# Shaping a minibinder against leucyl/phenylalanyl-tRNA–protein transferase

A tyrosine on an accessible β-strand marks this site on bacterial leucyl/phenylalanyl-tRNA–protein transferase. The starting minibinder, 84 residues long, meets it with both its third strand and its third helix.

Target sequence: MEGTITPFDLLDIYKQGFFPMAEHREDKEFQFYAPHTRALLPIKDLHIPKRLKRKMHHVAYDMRIDTAFADVIHHCANVQRSKESNTWINDRIIALFIQLHEMGVAHSVETWRDGKLIGGLYGLTLGSTFCGESMFSIETDASKVALVTLTKHLDKQGFKLLDSQFRNPHLDQFGLYEIPQEEYVEMMQAGLRDKVSF

Starting binder sequence: MEIEPFGGVTREELRKMSFDEIIELREEVRGKPYSEKQKERKKKFLEKHAGSKNPEERDFELFSIKDEEGEVIGHAIQDHRKPR

Computed backbone of the complex, before any changes:
Amino acid sequence: MEGTITPFDLLDIYKQGFFPMAEHREDKEFQFYAPHTRALLPIKDLHIPKRLKRKMHHVAYDMRIDTAFADVIHHCANVQRSKESNTWINDRIIALFIQLHEMGVAHSVETWRDGKLIGGLYGLTLGSTFCGESMFSIETDASKVALVTLTKHLDKQGFKLLDSQFRNPHLDQFGLYEIPQEEYVEMMQAGLRDKVSF
Amino acid sequence: MEIEPFGGVTREELRKMSFDEIIELREEVRGKPYSEKQKERKKKFLEKHAGSKNPEERDFELFSIKDEEGEVIGHAIQDHRKPR
């Protein structure tokens, strides 16, 4: 029996307010992080720039949920490597997220056009909280279209929090806000008993 | 699995330790050395996420992640630095 982190262990770590941040893709150790302030996105009142609204109206995007989770997370992992990001997704974390997806806990929102996957995002659920993990964009704005789709879906399903972990300047346009980490943990933990499904 | 305070080191003590000293402490707790490549990666991670090399500008806690058998399989950082 190897001393490994199970999908349930990973969820317990998230419930304590930590999220994975590998030091390098090939690291065999698990590394987790919790910030002083937690970045969130509004669900009900997400700001959608006029330019993006017009593009979504005119471009025939085919939005899908949970049809290509493995492709989404692998694309996100490749983007992080090219940016020398402090948020490396290592192969062990990828395997755990694929298991969480098979369990119905982790989900992908996918932007398709002309039968091709051109962008998307993935994350996991903790009761009425959705932890948005990462996104990728092959065509301009494709990940932002997925984010808008996600927030509308979360609102419809009755989710309360959309976690973004860190302030990300690319997300400021959508109304990203920050709260103290302790307040995030309290709110997220209070939502664990809520009856919502993705 | 358990997330426990790392090696009995206080938050204030961590602020005073160099990154080399923190990595050496991690080696002692895990029971084996890191390679030079691993040390370089860990220093870069600490600099980005736990604070600068200047002790006055960093504030964090370090935790061990242990399996059912008590073996250290990972680490967690709680950053306490206030945003600027």

All structures here are computed, and each outcome reflects how a modelled interface scores, not a measurement.

The tyrosine is the target's Tyr33, and the binder's third strand pairs with the backbone around it, from Phe30 to His36. Mutations always refer to the binder. Each design is made from, and compared with, the best so far, called the reference, which is initially the starting binder.

## 1. p.Ile65Met/p.Gly74Leu/p.Gln78Val

Ile65, on the binder's second strand, rests against target Phe32. On the third strand, Gly74 grazes target Phe30, while Gln78 contacts target Phe18 and Ala34 and hydrogen-bonds to the backbone of Ala34 and Pro35. Predicted affinity falls sharply. The complex cannot be modelled with confidence, so contacts cannot identify the responsible mutation.

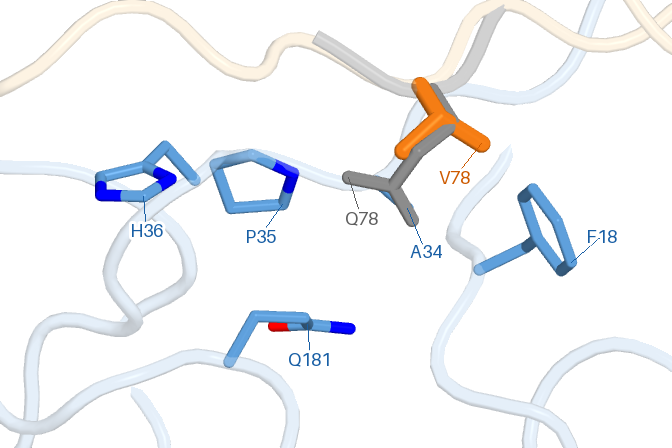
Position 78 in p.Gln78Val, with the old side chain gray, the new one orange, and target residues, including Phe18, Ala34 and Pro35, blue. Here and below, any dashes link polar atoms that lie close in one sampled model; the text goes by what most predictions agree on, which may be fewer bonds.

## 2. p.Gln78Val/p.His80Arg

Valine again replaces the hydrogen-bonding Gln78, now alongside a mutation of loop residue His80, which brushes target His36. The design is inferior by the score. Val78 still meets target Phe18 and Ala34, but its side chain cannot hydrogen-bond, a plausible cost. Arg80 finds no lasting partner, and strand pairing loosens at target Phe30.

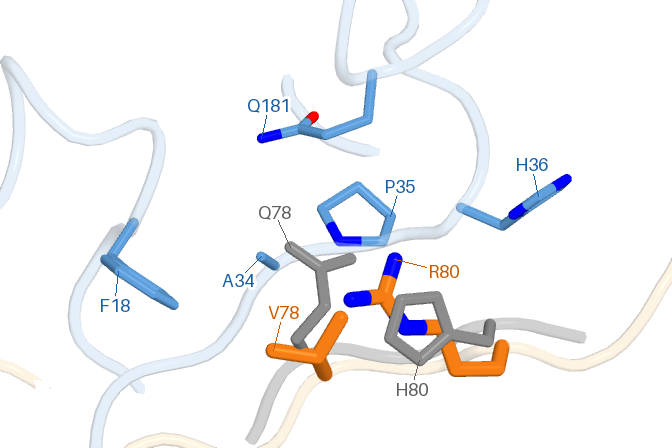
Mutations p.Gln78Val/p.His80Arg beside target Phe18, Ala34, Pro35 and His36.

## 3. p.Arg26Glu/p.Ile73Val/p.Gln78Arg

Arg26, on the binder's second helix, forms a salt bridge with target Glu29. Third-strand Ile73 lies against target Gly3, Thr4 and Ile5 and pairs with Phe30. When both change along with Gln78, predicted affinity falls. Arg78 gains a salt bridge to target Glu182, but Val73 shifts to target Met1 and Glu2, and binder positions 26, 34 and 42 all release target Glu29. Repulsion between Glu26 and that acid may contribute.

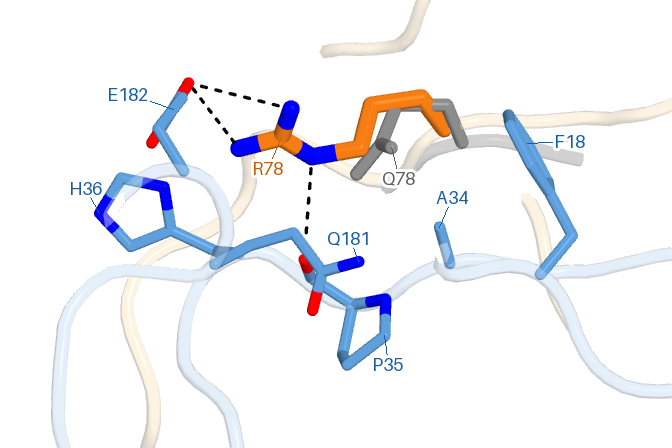
Mutation p.Gln78Arg with target Ala34, Pro35, Gln181 and Glu182.

## 4. p.Arg41Lys/p.His49Asp

On the third helix, Arg41 touches target His24 and forms a salt bridge with Asp27, while His49 lies against target Met21 and Tyr33, making a backbone hydrogen bond with the latter. This pair proves inferior by the score. Lys41 retains only target His24, and Asp49 disengages, probably because a short, charged side chain suits that largely nonpolar patch poorly.

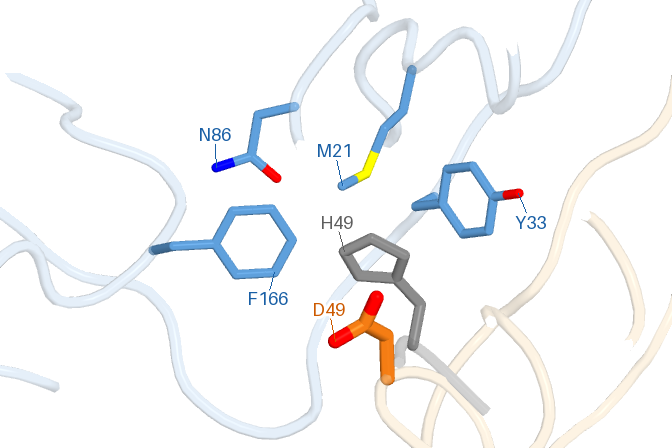
Mutation p.His49Asp near target Met21, Tyr33, Asn86 and Phe166.

## 5. p.Arg26Leu/p.Gln78Trp

Hydrophobic residues replace Arg26, the partner of target Glu29, and Gln78, which bonds to target Ala34 and Pro35. Predicted affinity falls. Trp78 reaches target Gln181 and Glu182 but gives up Phe18 and the hydrogen bond to Ala34, while Leu26 makes no stable contact. The new packing apparently fails to repay the lost polar interactions.

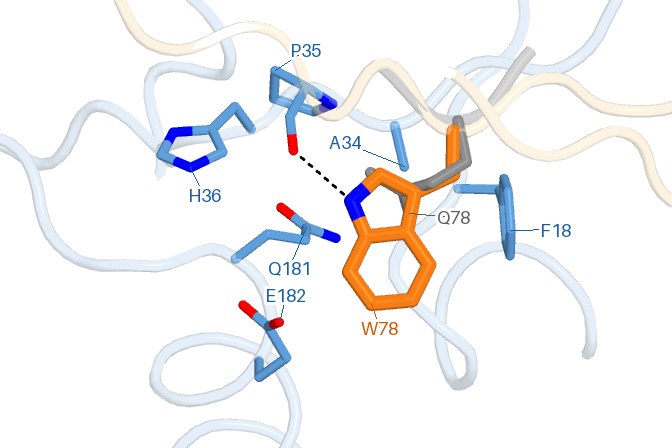
Mutation p.Gln78Trp among target Phe18, Ala34, Gln181 and Glu182.

## 6. p.His49Trp/p.His80Thr

His49 sits on target Met21 and Tyr33, whereas His80 only skims target His36. Replacing both leaves the score essentially unchanged, and neither mutation is kept. Trp49 preserves the histidine's contacts and adds target Phe166, while Thr80 has no consistent partner. Together with design 4, this suggests that position 49 suits an aromatic ring, with no evident reward for a larger one.

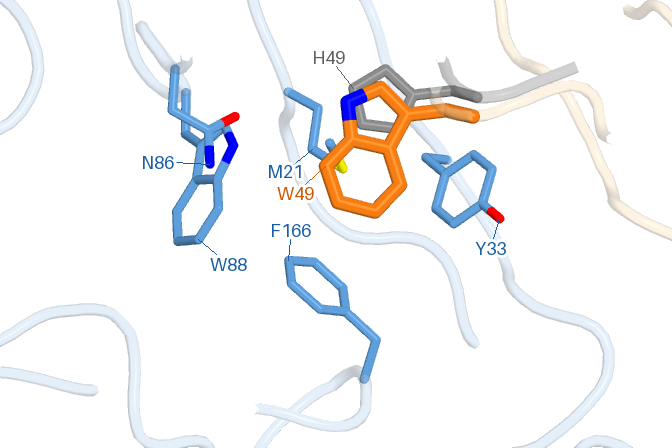
Mutation p.His49Trp with target Met21, Tyr33, Trp88 and Phe166.

## 7. p.Asp67Tyr/p.Ala76Tyr/p.Arg81Thr

Ala76, on the third strand, faces target Phe18 and Phe32. In the binder's loops, Asp67 touches target Gly3, and Arg81 grazes target Tyr33 and His36. The design is far inferior by the score and yields no reliable bound arrangement. Tyrosine may be too bulky or polar at position 76, although either accompanying mutation could be responsible.

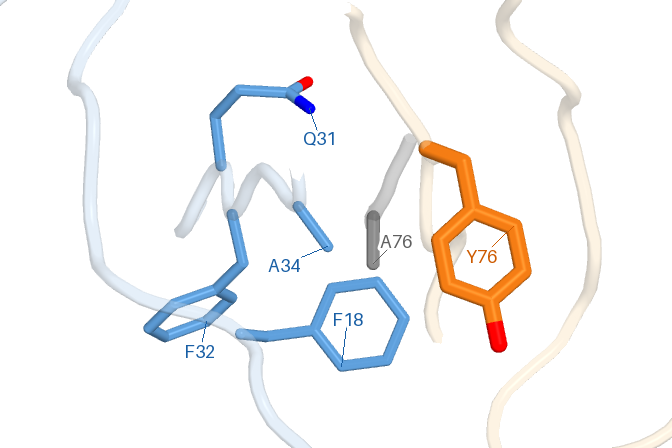
Mutation p.Ala76Tyr, laid onto the reference pose, with target Phe18, Gln31, Phe32 and Ala34.

## 8. p.Arg41Val/p.Asp79Leu

Arg41 engages target His24 and Asp27. Third-strand Asp79 hydrogen-bonds to target Tyr33, rests against it and Pro35, and pairs with the backbone of Ala34 and His36. With both replaced, predicted affinity falls. Leu79 maintains the pairing and reaches target Phe166 but loses Tyr33. Val41 cannot form a salt bridge, and binder Arg26 and Tyr34 leave target Glu29. Any of these polar losses could matter.

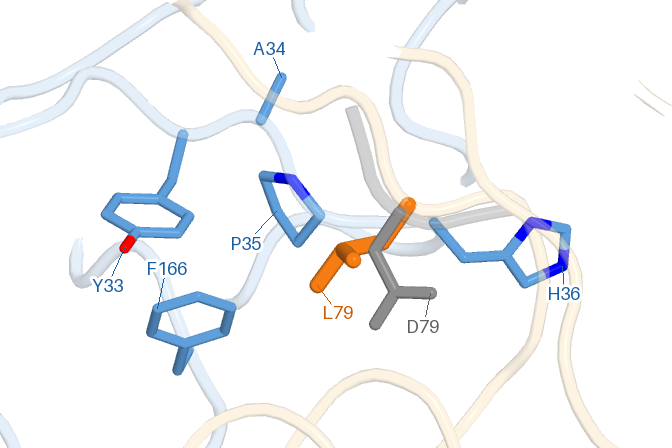
Mutation p.Asp79Leu beside target Tyr33, Pro35 and Phe166.

## 9. p.Phe45Met/p.Phe63Lys

Phe45, on the third helix, covers target Met21, Glu23 and Gln31, and second-strand Phe63 meets target Phe18. The result is inferior by the score. Met45 no longer reaches target Gln31, and Lys63 scarcely contacts target Phe18. Flexible chains seem to cover these surfaces less well than rings, though the two effects cannot be separated.

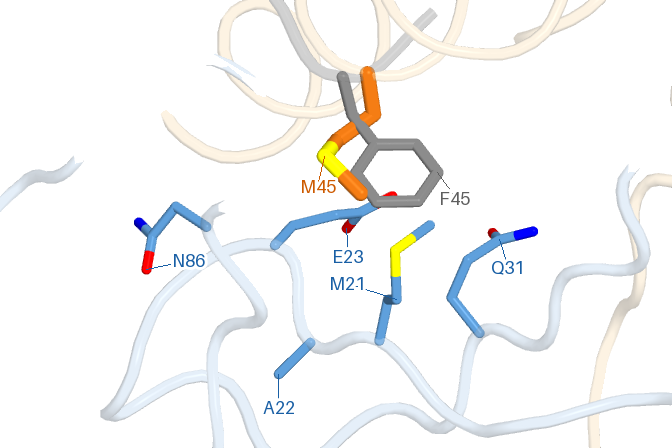
Mutation p.Phe45Met with target Met21, Glu23 and Gln31.

## 10. p.Gly74Gln/p.Arg81Glu

Both original residues make only glancing contact, Gly74 with target Phe30 and Arg81 with target Tyr33 and His36. Predicted affinity falls steeply. Gln74 now presses on target Phe32 and Glu81 stays peripheral, while binder Arg26 and Tyr34 lose target Glu29. A side chain at position 74 may displace the binder, which would also fit design 1.

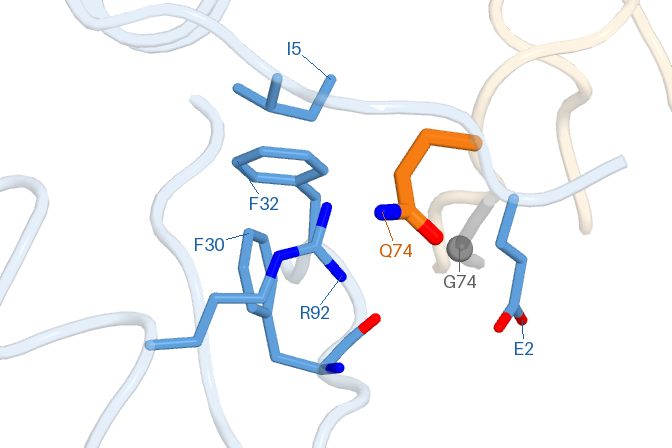
Mutation p.Gly74Gln among target Ile5, Phe30 and Phe32.

## 11. p.Met1Tyr/p.Asp79Ser

The binder's Met1 lies against target Ile5, Asp9 and Ile13, and its Asp79 bonds to target Tyr33. By the score, this design is far inferior. No trustworthy pose emerges to explain why, although the result agrees with design 8 in suggesting a role for the aspartate.

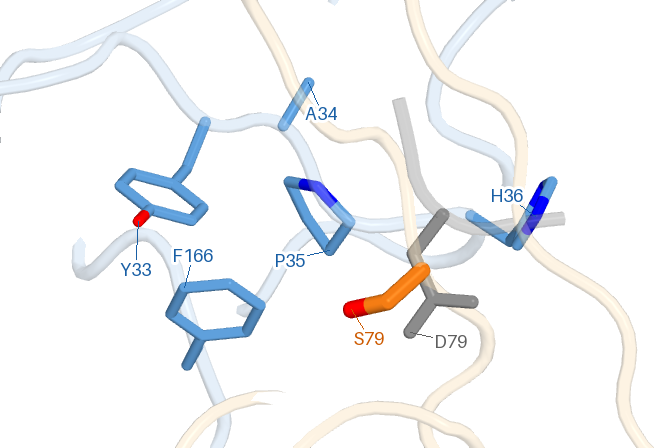
Mutation p.Asp79Ser near target Tyr33, Ala34, Pro35 and His36.

## 12. p.Leu62Met/p.Ala76Leu

Second-strand Leu62 has no regular target contact, while Ala76 offers just a methyl group to target Phe18 and Phe32. Predicted affinity rises, and this design becomes the reference. Leu76 meets the same rings and probably fills the hydrophobic space more completely, even as binder Phe63 leaves target Phe18. Met62 remains outside the interface, making leucine the likelier, though unproven, cause.

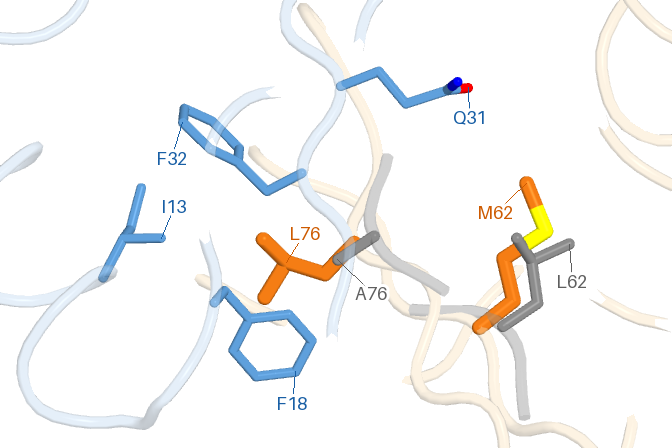
Mutations p.Leu62Met/p.Ala76Leu with target Ile13, Phe18 and Phe32.

## 13. p.Arg41Phe/p.His75Ile

In the new reference, Arg41 leans on target His24, and third-strand His75 pairs with target Phe30 and Phe32. The score holds about level, so the reference stands. Phe41 keeps target His24, and Ile75 keeps its pairing while adding target Met1. This tolerance makes sense at position 75, where the hydrogen bonds come from the backbone.

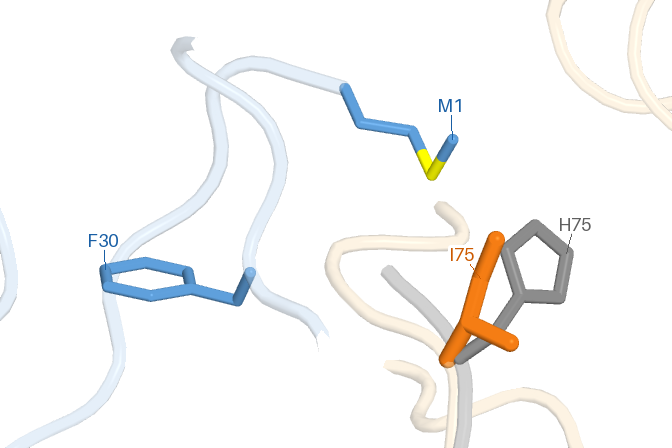
Mutation p.His75Ile beside target Met1 and Phe30.

## 14. p.Ile73Val/p.His75Tyr

Ile73 contacts target Gly3, Thr4 and Phe30, and both it and His75 take part in strand pairing. The design is superior by the score, and both mutations are carried forward. Val73 and Tyr75 preserve that pairing, but the contact with target Thr4 and the bond from binder Gln78 to target Pro35 disappear. The contacts do not explain the gain.

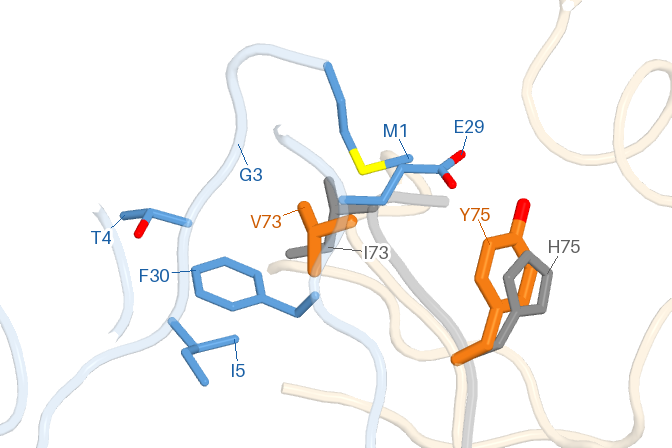
Mutations p.Ile73Val/p.His75Tyr with target Gly3, Thr4, Glu29 and Phe30.

## 15. p.Phe6Leu/p.His80Tyr

Of these two loop residues, Phe6 has no persistent target contact and His80 brushes target His36. Predicted affinity hardly moves, and the reference is retained. Leu6 and Tyr80 remain as peripheral as their predecessors, which may explain the indifference, although binder Tyr75 picks up a hydrogen bond to target Glu29.

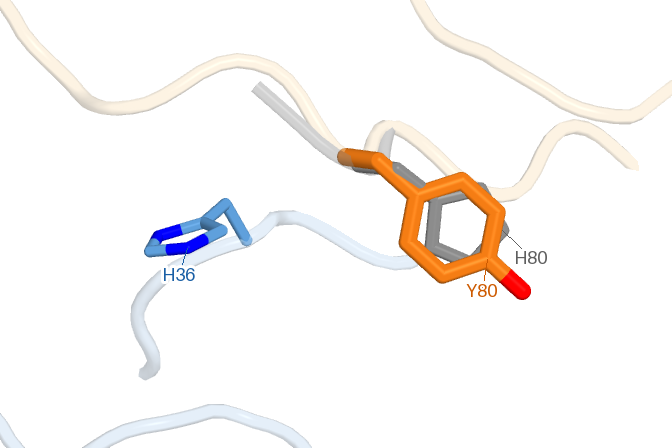
Mutation p.His80Tyr next to target His36.

## 16. p.Tyr34His/p.Val72Ile/p.Arg81Lys

All three positions lie in loops. Tyr34 touches and hydrogen-bonds to target Glu29, Val72 has no settled partner, and Arg81 skims target Tyr33 and His36. The combination is inferior by the score. Lys81 settles against target His36 and Ile72 stays uninvolved, but the shorter His34 hardly reaches target Glu29. That lost hydrogen bond is the most plausible cause.

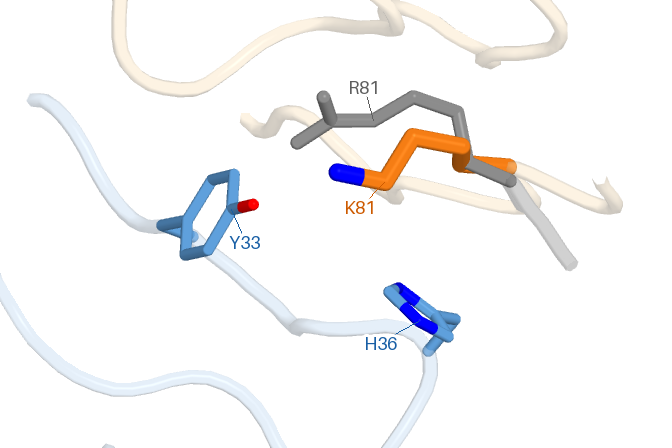
Mutation p.Arg81Lys near target Tyr33 and His36.

## 17. p.Phe45Asn/p.Val73Tyr/p.Tyr75Lys

Phe45 spans target Met21, Glu23 and Gln31, while Val73 and Tyr75 pair with the target strand. A large fall in predicted affinity follows. Asn45 retains only target Glu23, and Tyr73 lies along target Gly3 to Ile5 without bonding to Phe30. Lys75 stays paired and adds target Gln31, so the loss more likely arises at positions 45 and 73.

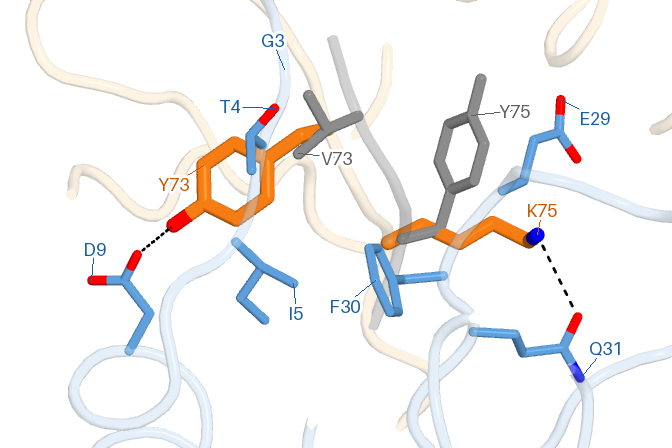
Mutations p.Val73Tyr/p.Tyr75Lys with target Gly3, Thr4, Ile5, Phe30 and Gln31.

## 18. p.Ala50Val/p.Lys53Asp/p.Arg58Lys

Ala50, on the third helix, and the loop residues Lys53 and Arg58 make no sustained contact with the target. Predicted affinity rises, making this design the reference. Their replacements also stay out of the interface, but nearby binder Lys48 now touches target Asn86. A small adjustment of the helix is conceivable, though no single mutation can be credited.

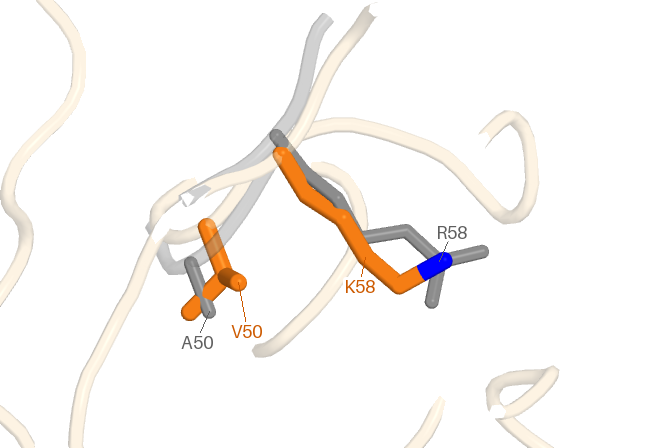
Mutations p.Ala50Val/p.Arg58Lys, with no target residue close enough to be drawn.

## What the predictions favor

Design 18 is the best overall, far superior to the start by the score and with a confidently predicted interface. It carries p.Ala50Val/p.Lys53Asp/p.Arg58Lys/p.Leu62Met/p.Ile73Val/p.His75Tyr/p.Ala76Leu.

Final binder sequence: MEIEPFGGVTREELRKMSFDEIIELREEVRGKPYSEKQKERKKKFLEKHVGSDNPEEKDFEMFSIKDEEGEVVGYLIQDHRKPR

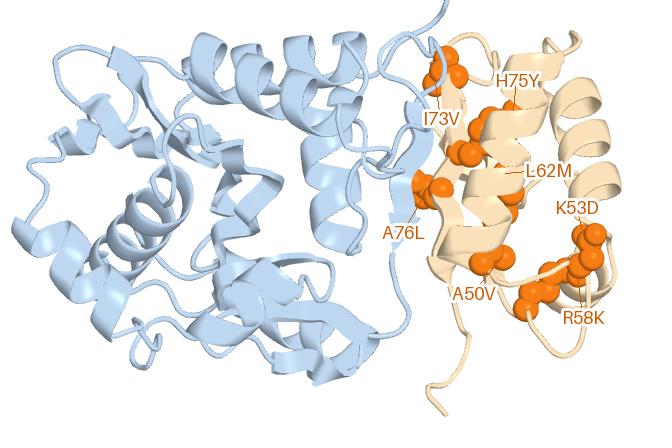
The whole final complex, with the target pale blue, the binder pale orange, and side chains that differ from the start as orange spheres.

The predictions favor a binder whose strand, from position 73 to 79, pairs with the target backbone around Tyr33. Along it, they prefer valine at 73, glycine at 74, and leucine at 76 against target Ile13, Phe18 and Phe32. Position 75 keeps its pairing with varied side chains, and tyrosine features in the best combination. The strand's far end favors polar groups, with Gln78 bonding to the target backbone and Asp79 to target Tyr33.

Beside the strand, the models favor aromatic rings at binder positions 45 and 49 over target Met21 and Tyr33. They also favor surrounding target Glu29 with positive charges and hydrogen-bond donors, supplied by binder Arg26, Arg30, Tyr34 and Lys42.

The changes to avoid, each inferred from combined mutations, are a large side chain at 74, tyrosine at 73 or 76, loss of the rings at 45 and 49, and replacement of the polar contacts at 26, 34, 78 and 79. Predicted affinity seems best served by filling the hydrophobic space at position 76 while leaving that polar network in place.